The target was a lipoyl-binding domain-containing protein from Chloroflexota.

Target sequence: MALIEVKMPKYGMTMTHGIIAKWHVSEGDHIEKGQPLLTIETEKVSTDLEAPASGTVVELTFAQDDEAEVGAVIAYIEES

Starting minibinder sequence: SEEAEEALYARLFRMPSMQEHMRRMMRHRGPRLEALAAAGELSEREARQYPNYQRMARRYRRFLRRNRQ

In silico complex, binder last:
Amino acid sequence: MALIEVKMPKYGMTMTHGIIAKWHVSEGDHIEKGQPLLTIETEKVSTDLEAPASGTVVELTFAQDDEAEVGAVIAYIEES
Amino acid sequence: SEEAEEALYARLFRMPSMQEHMRRMMRHRGPRLEALAAAGELSEREARQYPNYQRMARRYRRFLRRNRQ
Repeated sequence: MALIEVKMPKYGMTMTHGIIAKWHVSEGDHIEKGQPLLTIETEKVSTDLEAPASGTVVELTFAQDDEAEVGAVIAYIEES
Repeated sequence: SEEAEEALYARLFRMPSMQEHMRRMMRHRGPRLEALAAAGELSEREARQYPNYQRMARRYRRFLRRNRQ
């Protein structure tokens, strides 16, 4: 069973970080590929990031209202 | 099973990204949460995070003990 790193994506060429506006899931939750994990806020947009795989949420490394740099690992999923 | 779950967390704690996360947690965020908890000053969100922090801290300390050469 694979451990999947979910990273803060780059939505724009000048984006350096995003804000964790809201987590839609909790550690221990089962999730399905394509399910919204969190709402990310940037300078220009607010958008949801979807689960890249089905499985169990193992760890959320940033809390609501935290700032995370592009490329930082924001969650770990055990793919099922 | 407990063995399968323990093996999962051992794999997780060996990931460089998780090692960095746990270093920051154990040195700064964790002690701050403990102090706030002792003072009865956890925010609603911090109160939800505290049990999860405790579980991860216990697992990480166990991992470190079992993986010392």

All structures and changes in binding were predicted by computation, and none was measured in the laboratory.

The first candidate, Tyr9→Trp in helix 1 of the binder, scored below the starting sequence. Both rings lay against Val58 of the target, and binder Leu12 gained a contact with the same valine. These contacts did not explain the decline, and the starting design remained the parent sequence.

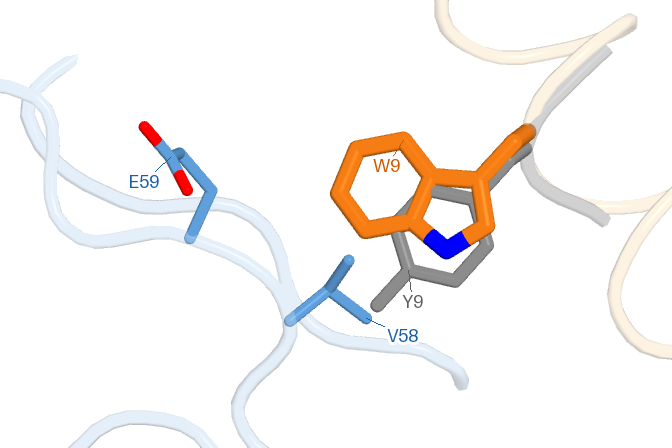
Tyr9→Trp, with the old side chain in gray, the new one in orange and target residues Val58 and Glu59 in blue. Throughout, dashed lines are the polar contacts of just the one model drawn; the discussion ignores those that don't recur across predictions.

Leu12→Ile, also in helix 1, was predicted to impair binding severely. The leucine rested on target Leu3 and Tyr76, whereas the isoleucine kept Leu3 but exchanged Tyr76 for Val58. Because the two side chains are equal in size and differ in where they branch, the result suggested that shape mattered at this hydrophobic patch.

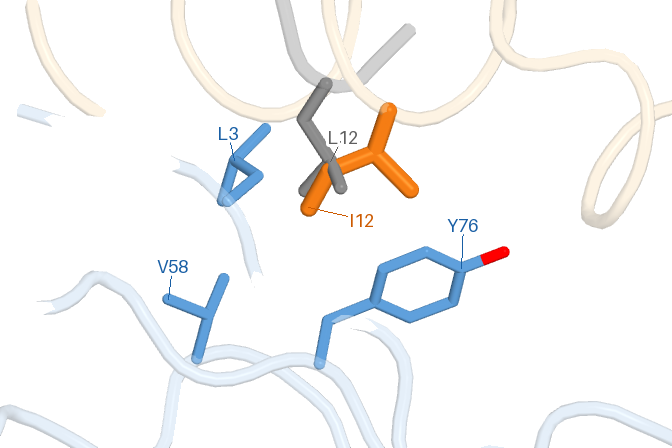
Leu12→Ile beside target Leu3, Val58 and Tyr76.

Predicted affinity fell with Arg11→Tyr + Leu12→Met. Tyr11 lay against target Leu3 but lacked the arginine's hydrogen bond to the backbone of target Met1. The flexible Met12 retained target Leu3 and Tyr76 and added Val58, while binder Leu8 reached target Met1. The extra packing may not have repaid the lost hydrogen bond, although neither mutation was tested alone.

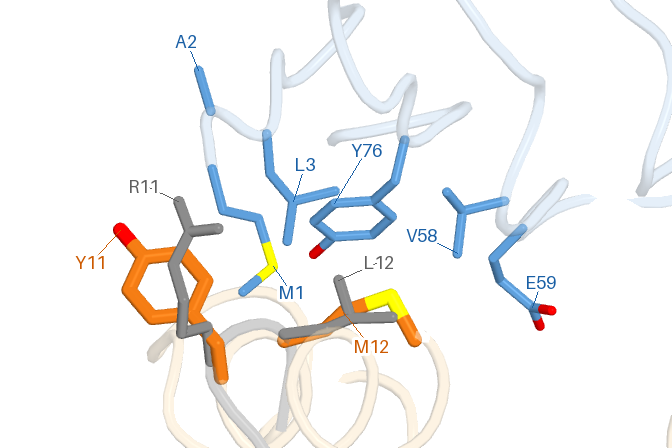
Arg11→Tyr + Leu12→Met, with target residues including Met1, Leu3, Val58 and Tyr76.

Arg11→Ile + Leu12→Ile was strongly disfavored by the calculation. Ile11 only grazed target Leu3 and made no hydrogen bond to Met1, Ile12 again left target Tyr76 for Val58, and binder Leu8 lost touch with target Leu3. Leu12→Ile had caused a large drop by itself, so the effect of position 11 remained uncertain.

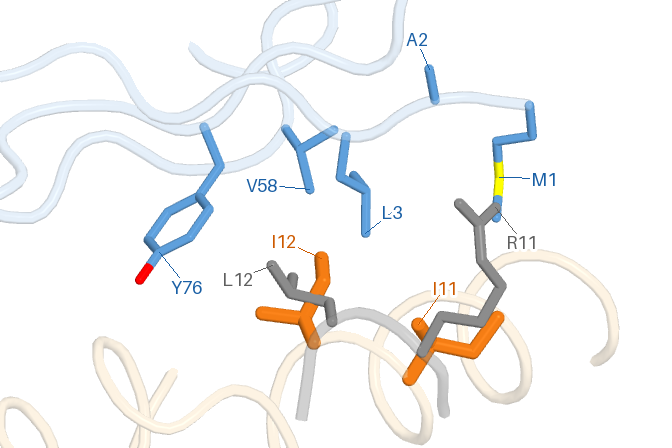
Arg11→Ile + Leu12→Ile near target Met1, Ala2, Leu3, Val58 and Tyr76.

Arg29→Glu + Arg45→Trp scored about level with the parent sequence and was not kept. In helix 2, the charge reversal removed a salt bridge to target Asp66. In helix 3, where Arg45 had only brushed target Gln64, the broad tryptophan ring met target Trp23, Ala63 and Gln64. Binder Ser17 also gained a backbone hydrogen bond to target Tyr76. The mutations may have offset each other, or each may have mattered little.

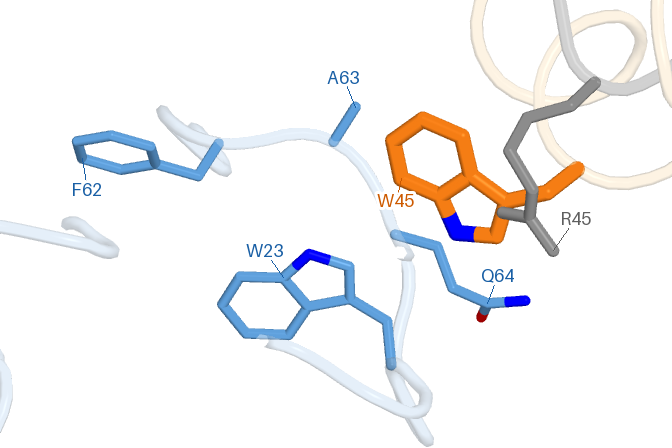
Arg45→Trp with target Trp23, Phe62, Ala63 and Gln64.

The Leu12→Phe + Gln49→Tyr candidate was expected to be a much weaker binder. Phe12 sat on target Thr56, Val58 and Glu78 instead of Leu3 and Tyr76, and position 49 in helix 3 went from a marginal contact with target Ala63 to packing against Thr61. The binder shifted, bringing its His21 to target Tyr76 and its Arg45 and Arg48 to target Asp66. Meanwhile, binder Leu8 lost target Leu3 and Glu78, and Arg11 lost its bond to target Met1. The phenyl ring may have been too bulky for the leucine's site, but Tyr49 could also have contributed.

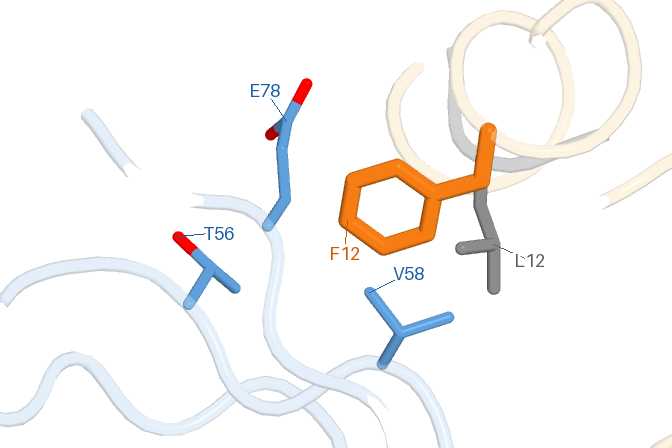
Leu12→Phe with target Thr56, Val58 and Glu78, the old binder superimposed on the new pose.

His21→Val + Asn52→Phe was predicted to impair binding. In helix 2, His21 had hydrogen-bonded to target Glu59 and touched Thr61, whereas valine could only pack against Glu59 and Tyr76. In helix 3, Phe52 gave up the asparagine's hydrogen bond to target Glu27 and spread over Glu27, Gly28, Thr56 and Val58. The binder docked differently, possibly because these polar links to acidic residues were gone.

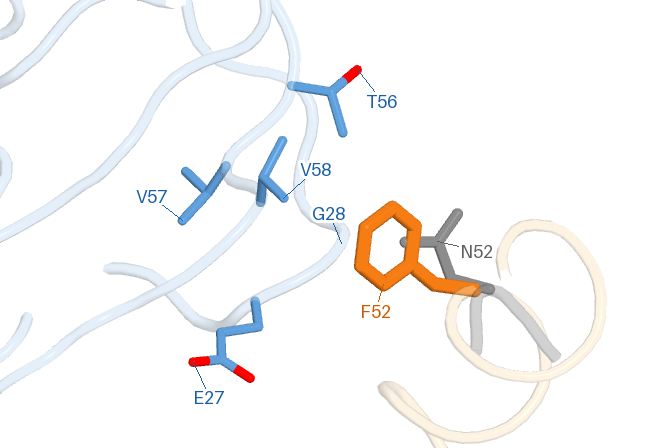
Asn52→Phe near target Glu27, Gly28, Thr56 and Val58, with the old binder overlaid on the new pose.

Predicted affinity rose with Arg29→Ala + Glu34→Asp, and this candidate became the parent sequence. Both positions lay in helix 2. Alanine gave up the salt bridge to target Asp66, and neither acidic residue at position 34 made a lasting contact with the target. The contacts did not account for the gain, but the Arg29 salt bridge was evidently dispensable.

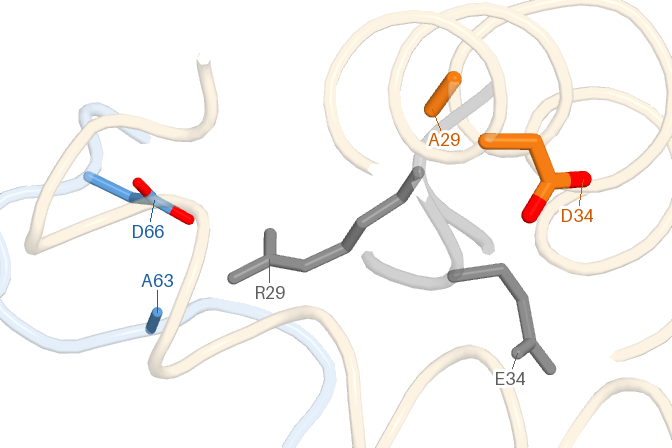
Arg29→Ala + Glu34→Asp with target Ala63 and Asp66.

Met15→Tyr + Gln49→Ile scored far below the new parent sequence. Met15, in the loop after helix 1, had nestled among target Leu3, Glu5 and Tyr76, while Gln49 had touched target Ala63 and hydrogen-bonded to Asp66. The candidate could not be placed reliably on the target, so its contacts were unknown. A rigid ring may have fitted the methionine's site poorly, and an isoleucine side chain cannot form the glutamine's hydrogen bond.

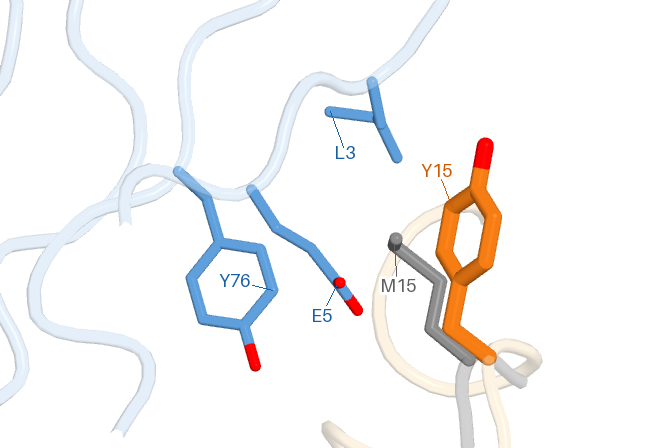
Met15→Tyr with target Leu3, Glu5 and Tyr76, the candidate superimposed on the earlier design's pose.

The calculation disfavored Tyr9→Leu + Gln49→Tyr. In the parent sequence, Tyr9 both packed against target Val58 and hydrogen-bonded to its backbone, but Leu9 made no stable contact. Tyr49 merely skimmed target Ala63 and lacked the bond to Asp66. Either loss could have explained the result.

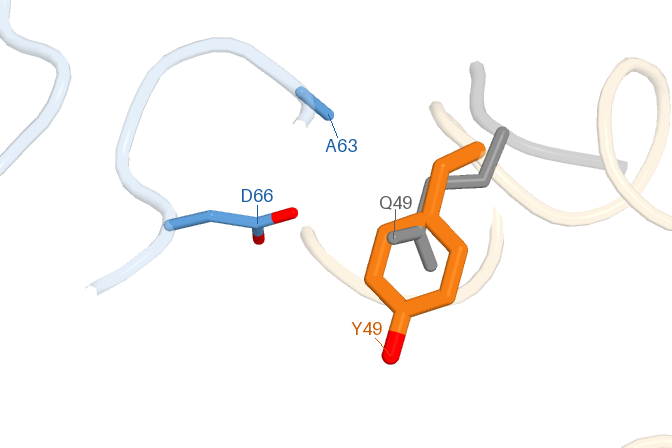
Gln49→Tyr beside target Ala63 and Asp66.

With Leu12→Ile + Arg55→Lys, predicted affinity fell sharply. Lys55 in helix 3 preserved the arginine's salt bridge to target Glu27. Ile12 once more traded target Tyr76 for Val58, and binder Gln49 lost its packing against target Ala63. Given its effect as a single mutation, the isoleucine was the likely cause.

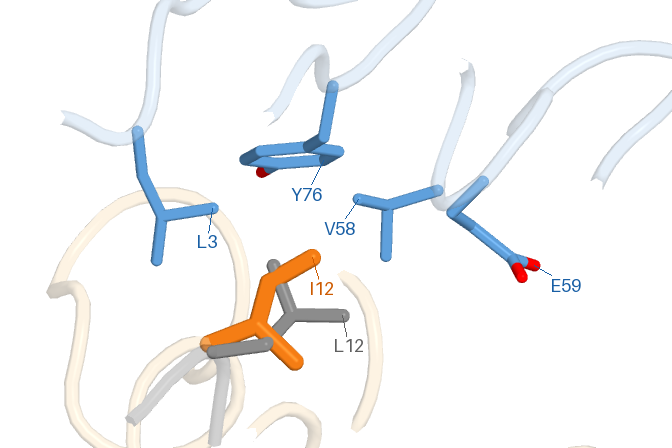
Leu12→Ile with target Leu3, Val58, Glu59 and Tyr76.

Leu12→Ala alone was predicted to impair binding greatly. The methyl group scarcely reached target Leu3 and did not reach Tyr76. Binder Arg11 lost its bond to target Met1 and binder Gln49 its contact with target Ala63, although His21 gained a hydrogen bond to target Glu59. Position 12 thus appeared to need enough bulk, as well as a suitable shape, to seat helix 1.

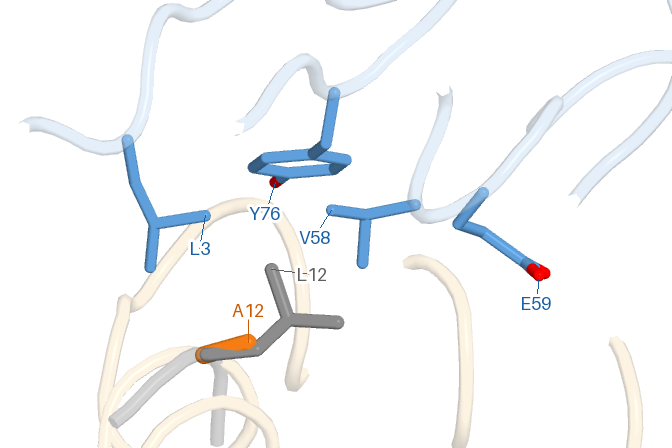
Leu12→Ala near target Leu3, Val58, Glu59 and Tyr76.

Gln49→Ala + Asn52→Tyr was expected to give a far weaker binder. In the parent sequence, these helix 3 residues hydrogen-bonded to target Asp66 and Glu59, respectively. Ala49 had no lasting contact, Tyr52 only grazed target Glu27 and Leu60, and the salt bridge from binder Arg45 to target Asp66 disappeared. Helix 3 seemed to have surrendered polar anchors with little packing in return.

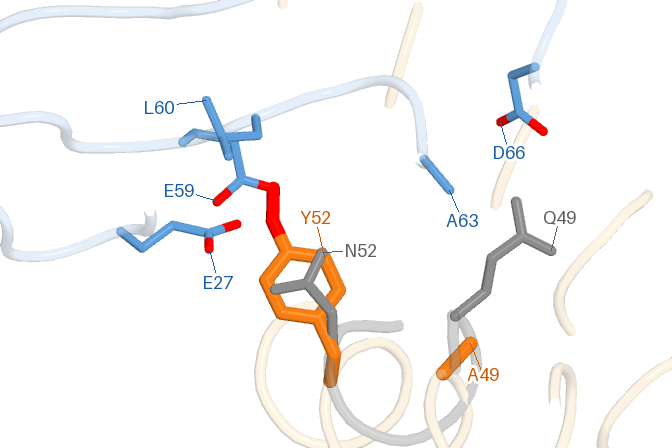
Gln49→Ala + Asn52→Tyr with target Glu27, Glu59, Leu60, Ala63 and Asp66.

Met56→Gln, in helix 3, was predicted to improve binding and was carried forward. Methionine had simply lain against target Glu59, whereas glutamine hydrogen-bonded to that residue and to the backbone of Thr61. An amide of similar length probably suited this polar site better. Elsewhere, binder Tyr9 gained a hydrogen bond to target Glu27, and binder Leu12 and Ser17 gained packing against target Glu59 and Val73, respectively. The improvement came despite the loss of binder Leu8 contacts with target Leu3 and Glu78, and of the Arg45 salt bridge to target Asp66.

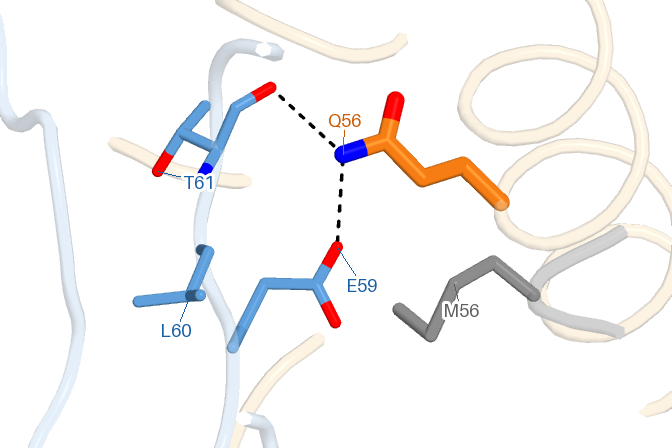
Met56→Gln beside target Glu59, Leu60 and Thr61.

Asn52→Val + Asn67→Phe scored above the parent sequence and replaced it. Asn52, which by then hydrogen-bonded to the backbone of target Thr61, gave way to a valine resting on Ala63. Position 67, in the binder's C-terminal loop, made no stable contact before or after, and binder Arg24 gained a salt bridge to target Glu69. A compact nonpolar residue may have suited the site better than the aromatic rings tried earlier, but position 52 was never mutated alone.

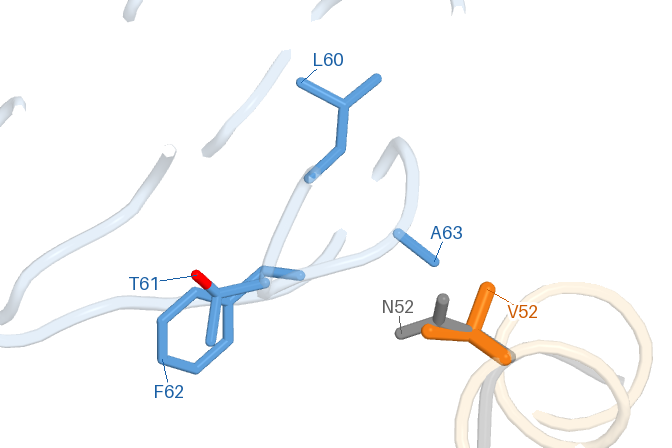
Asn52→Val with target Leu60, Thr61, Phe62 and Ala63.

Met18→Phe, in helix 2, was heavily disfavored by the calculation. Phenylalanine kept the packing and the backbone hydrogen bond to target Tyr76 and also touched Glu59. Other contacts rearranged: binder Tyr9 lost its bond to the target Val58 backbone and gained one to Glu59, binder Leu12 exchanged target Glu59 for Leu3, Ser17 lost target Val73, and Gln56 gained a bond to the backbone of target Leu60. The stiff ring may have disturbed the surrounding fit, although the contacts did not explain so large a drop.

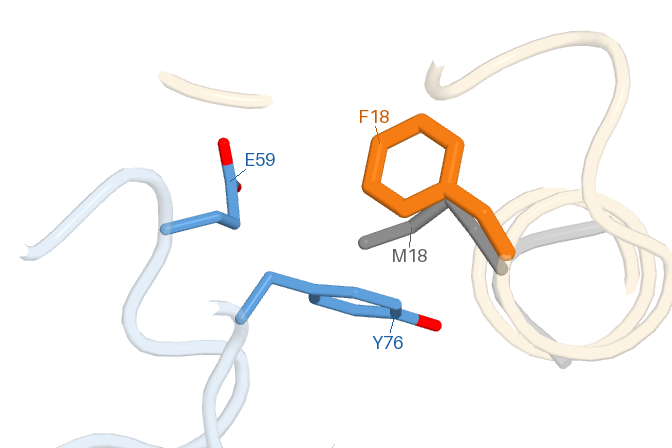
Met18→Phe beside target Glu59 and Tyr76.

Predicted affinity fell steeply with Leu8→Ala + Gln56→Asn. Leu8 in helix 1 had leaned on target Val58, and Gln56 had bridged target Glu59 and the Thr61 backbone. No reliable binding arrangement emerged for the candidate. Both mutations shortened a side chain, so either residue may have fallen short of its partners, even though asparagine retained the amide.

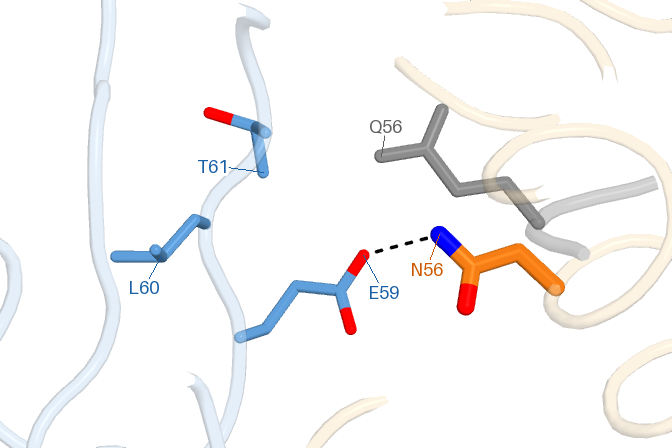
Gln56→Asn with target Glu59, Leu60 and Thr61.

Pro51→Ala + Arg68→Pro was favored by the calculation and was retained. Neither position 51 in helix 3 nor position 68 in the C-terminal loop held a steady contact with the target, before or after. Replacing a helical proline with alanine may have stabilized helix 3, but the contacts offered no explanation and the two mutations were not separated.

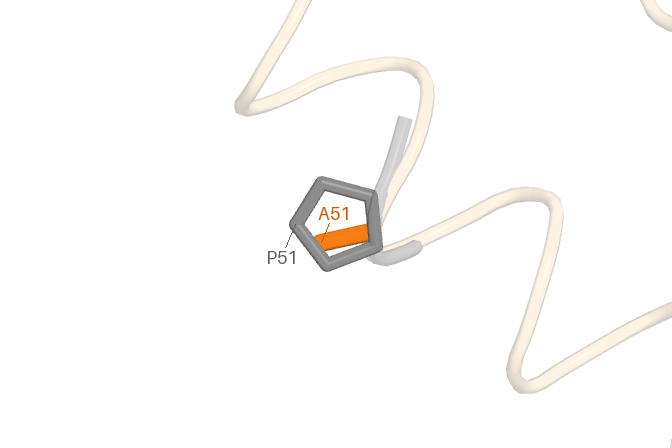
Pro51→Ala, with no target residue near enough to be drawn.

This candidate was the best design overall and was expected to be a much stronger binder than the starting sequence. It carried Arg29→Ala + Glu34→Asp + Pro51→Ala + Asn52→Val + Met56→Gln + Asn67→Phe + Arg68→Pro, and its interface was predicted with confidence.

Final sequence: SEEAEEALYARLFRMPSMQEHMRRMMRHAGPRLDALAAAGELSEREARQYAVYQRQARRYRRFLRRFPQ

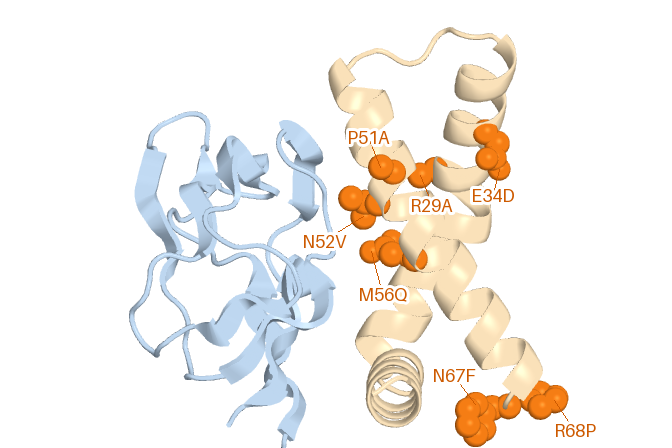
The final complex, with the target in pale blue, the binder in pale orange and side chains that differ from the start as orange spheres.

Taken together, the predictions favored a binder that covered the target's strands around Leu3, Val58 and Tyr76 with closely fitted hydrophobic side chains. Binder Leu12, Met15 and Met18 gathered around target Tyr76, while Leu8 lay against target Val58. Hydrogen bonds bordered this patch, from binder Tyr9 and Arg11 to the backbone of target Val58 and Met1, respectively, and from binder Ser17 to target Glu5 and Tyr76. Arg11 also paired with target Glu78, and His21 rested on target Thr61 and Phe62.

Along helix 3, the favored design met an acidic surface with amides and positive charges. Gln56, the only substitution shown to help on its own, bonded to target Glu59 and the Thr61 backbone, and Gln49 bonded to target Asp66. Binder Arg45 and Arg48 engaged target Asp65, Arg59 formed salt bridges with target Glu27 and Glu59, and the small Val52 covered target Ala63. The binder's Arg29 salt bridge was not needed.

The predictions argued most clearly against isoleucine or alanine at binder position 12 and phenylalanine at 18. With less certainty, because the mutations came in pairs, they also disfavored methionine at 12, aromatic rings at 12, 15, 49 and 52, shorter side chains at 8 and 56, and replacement of Tyr9, Arg11, His21 or Gln49.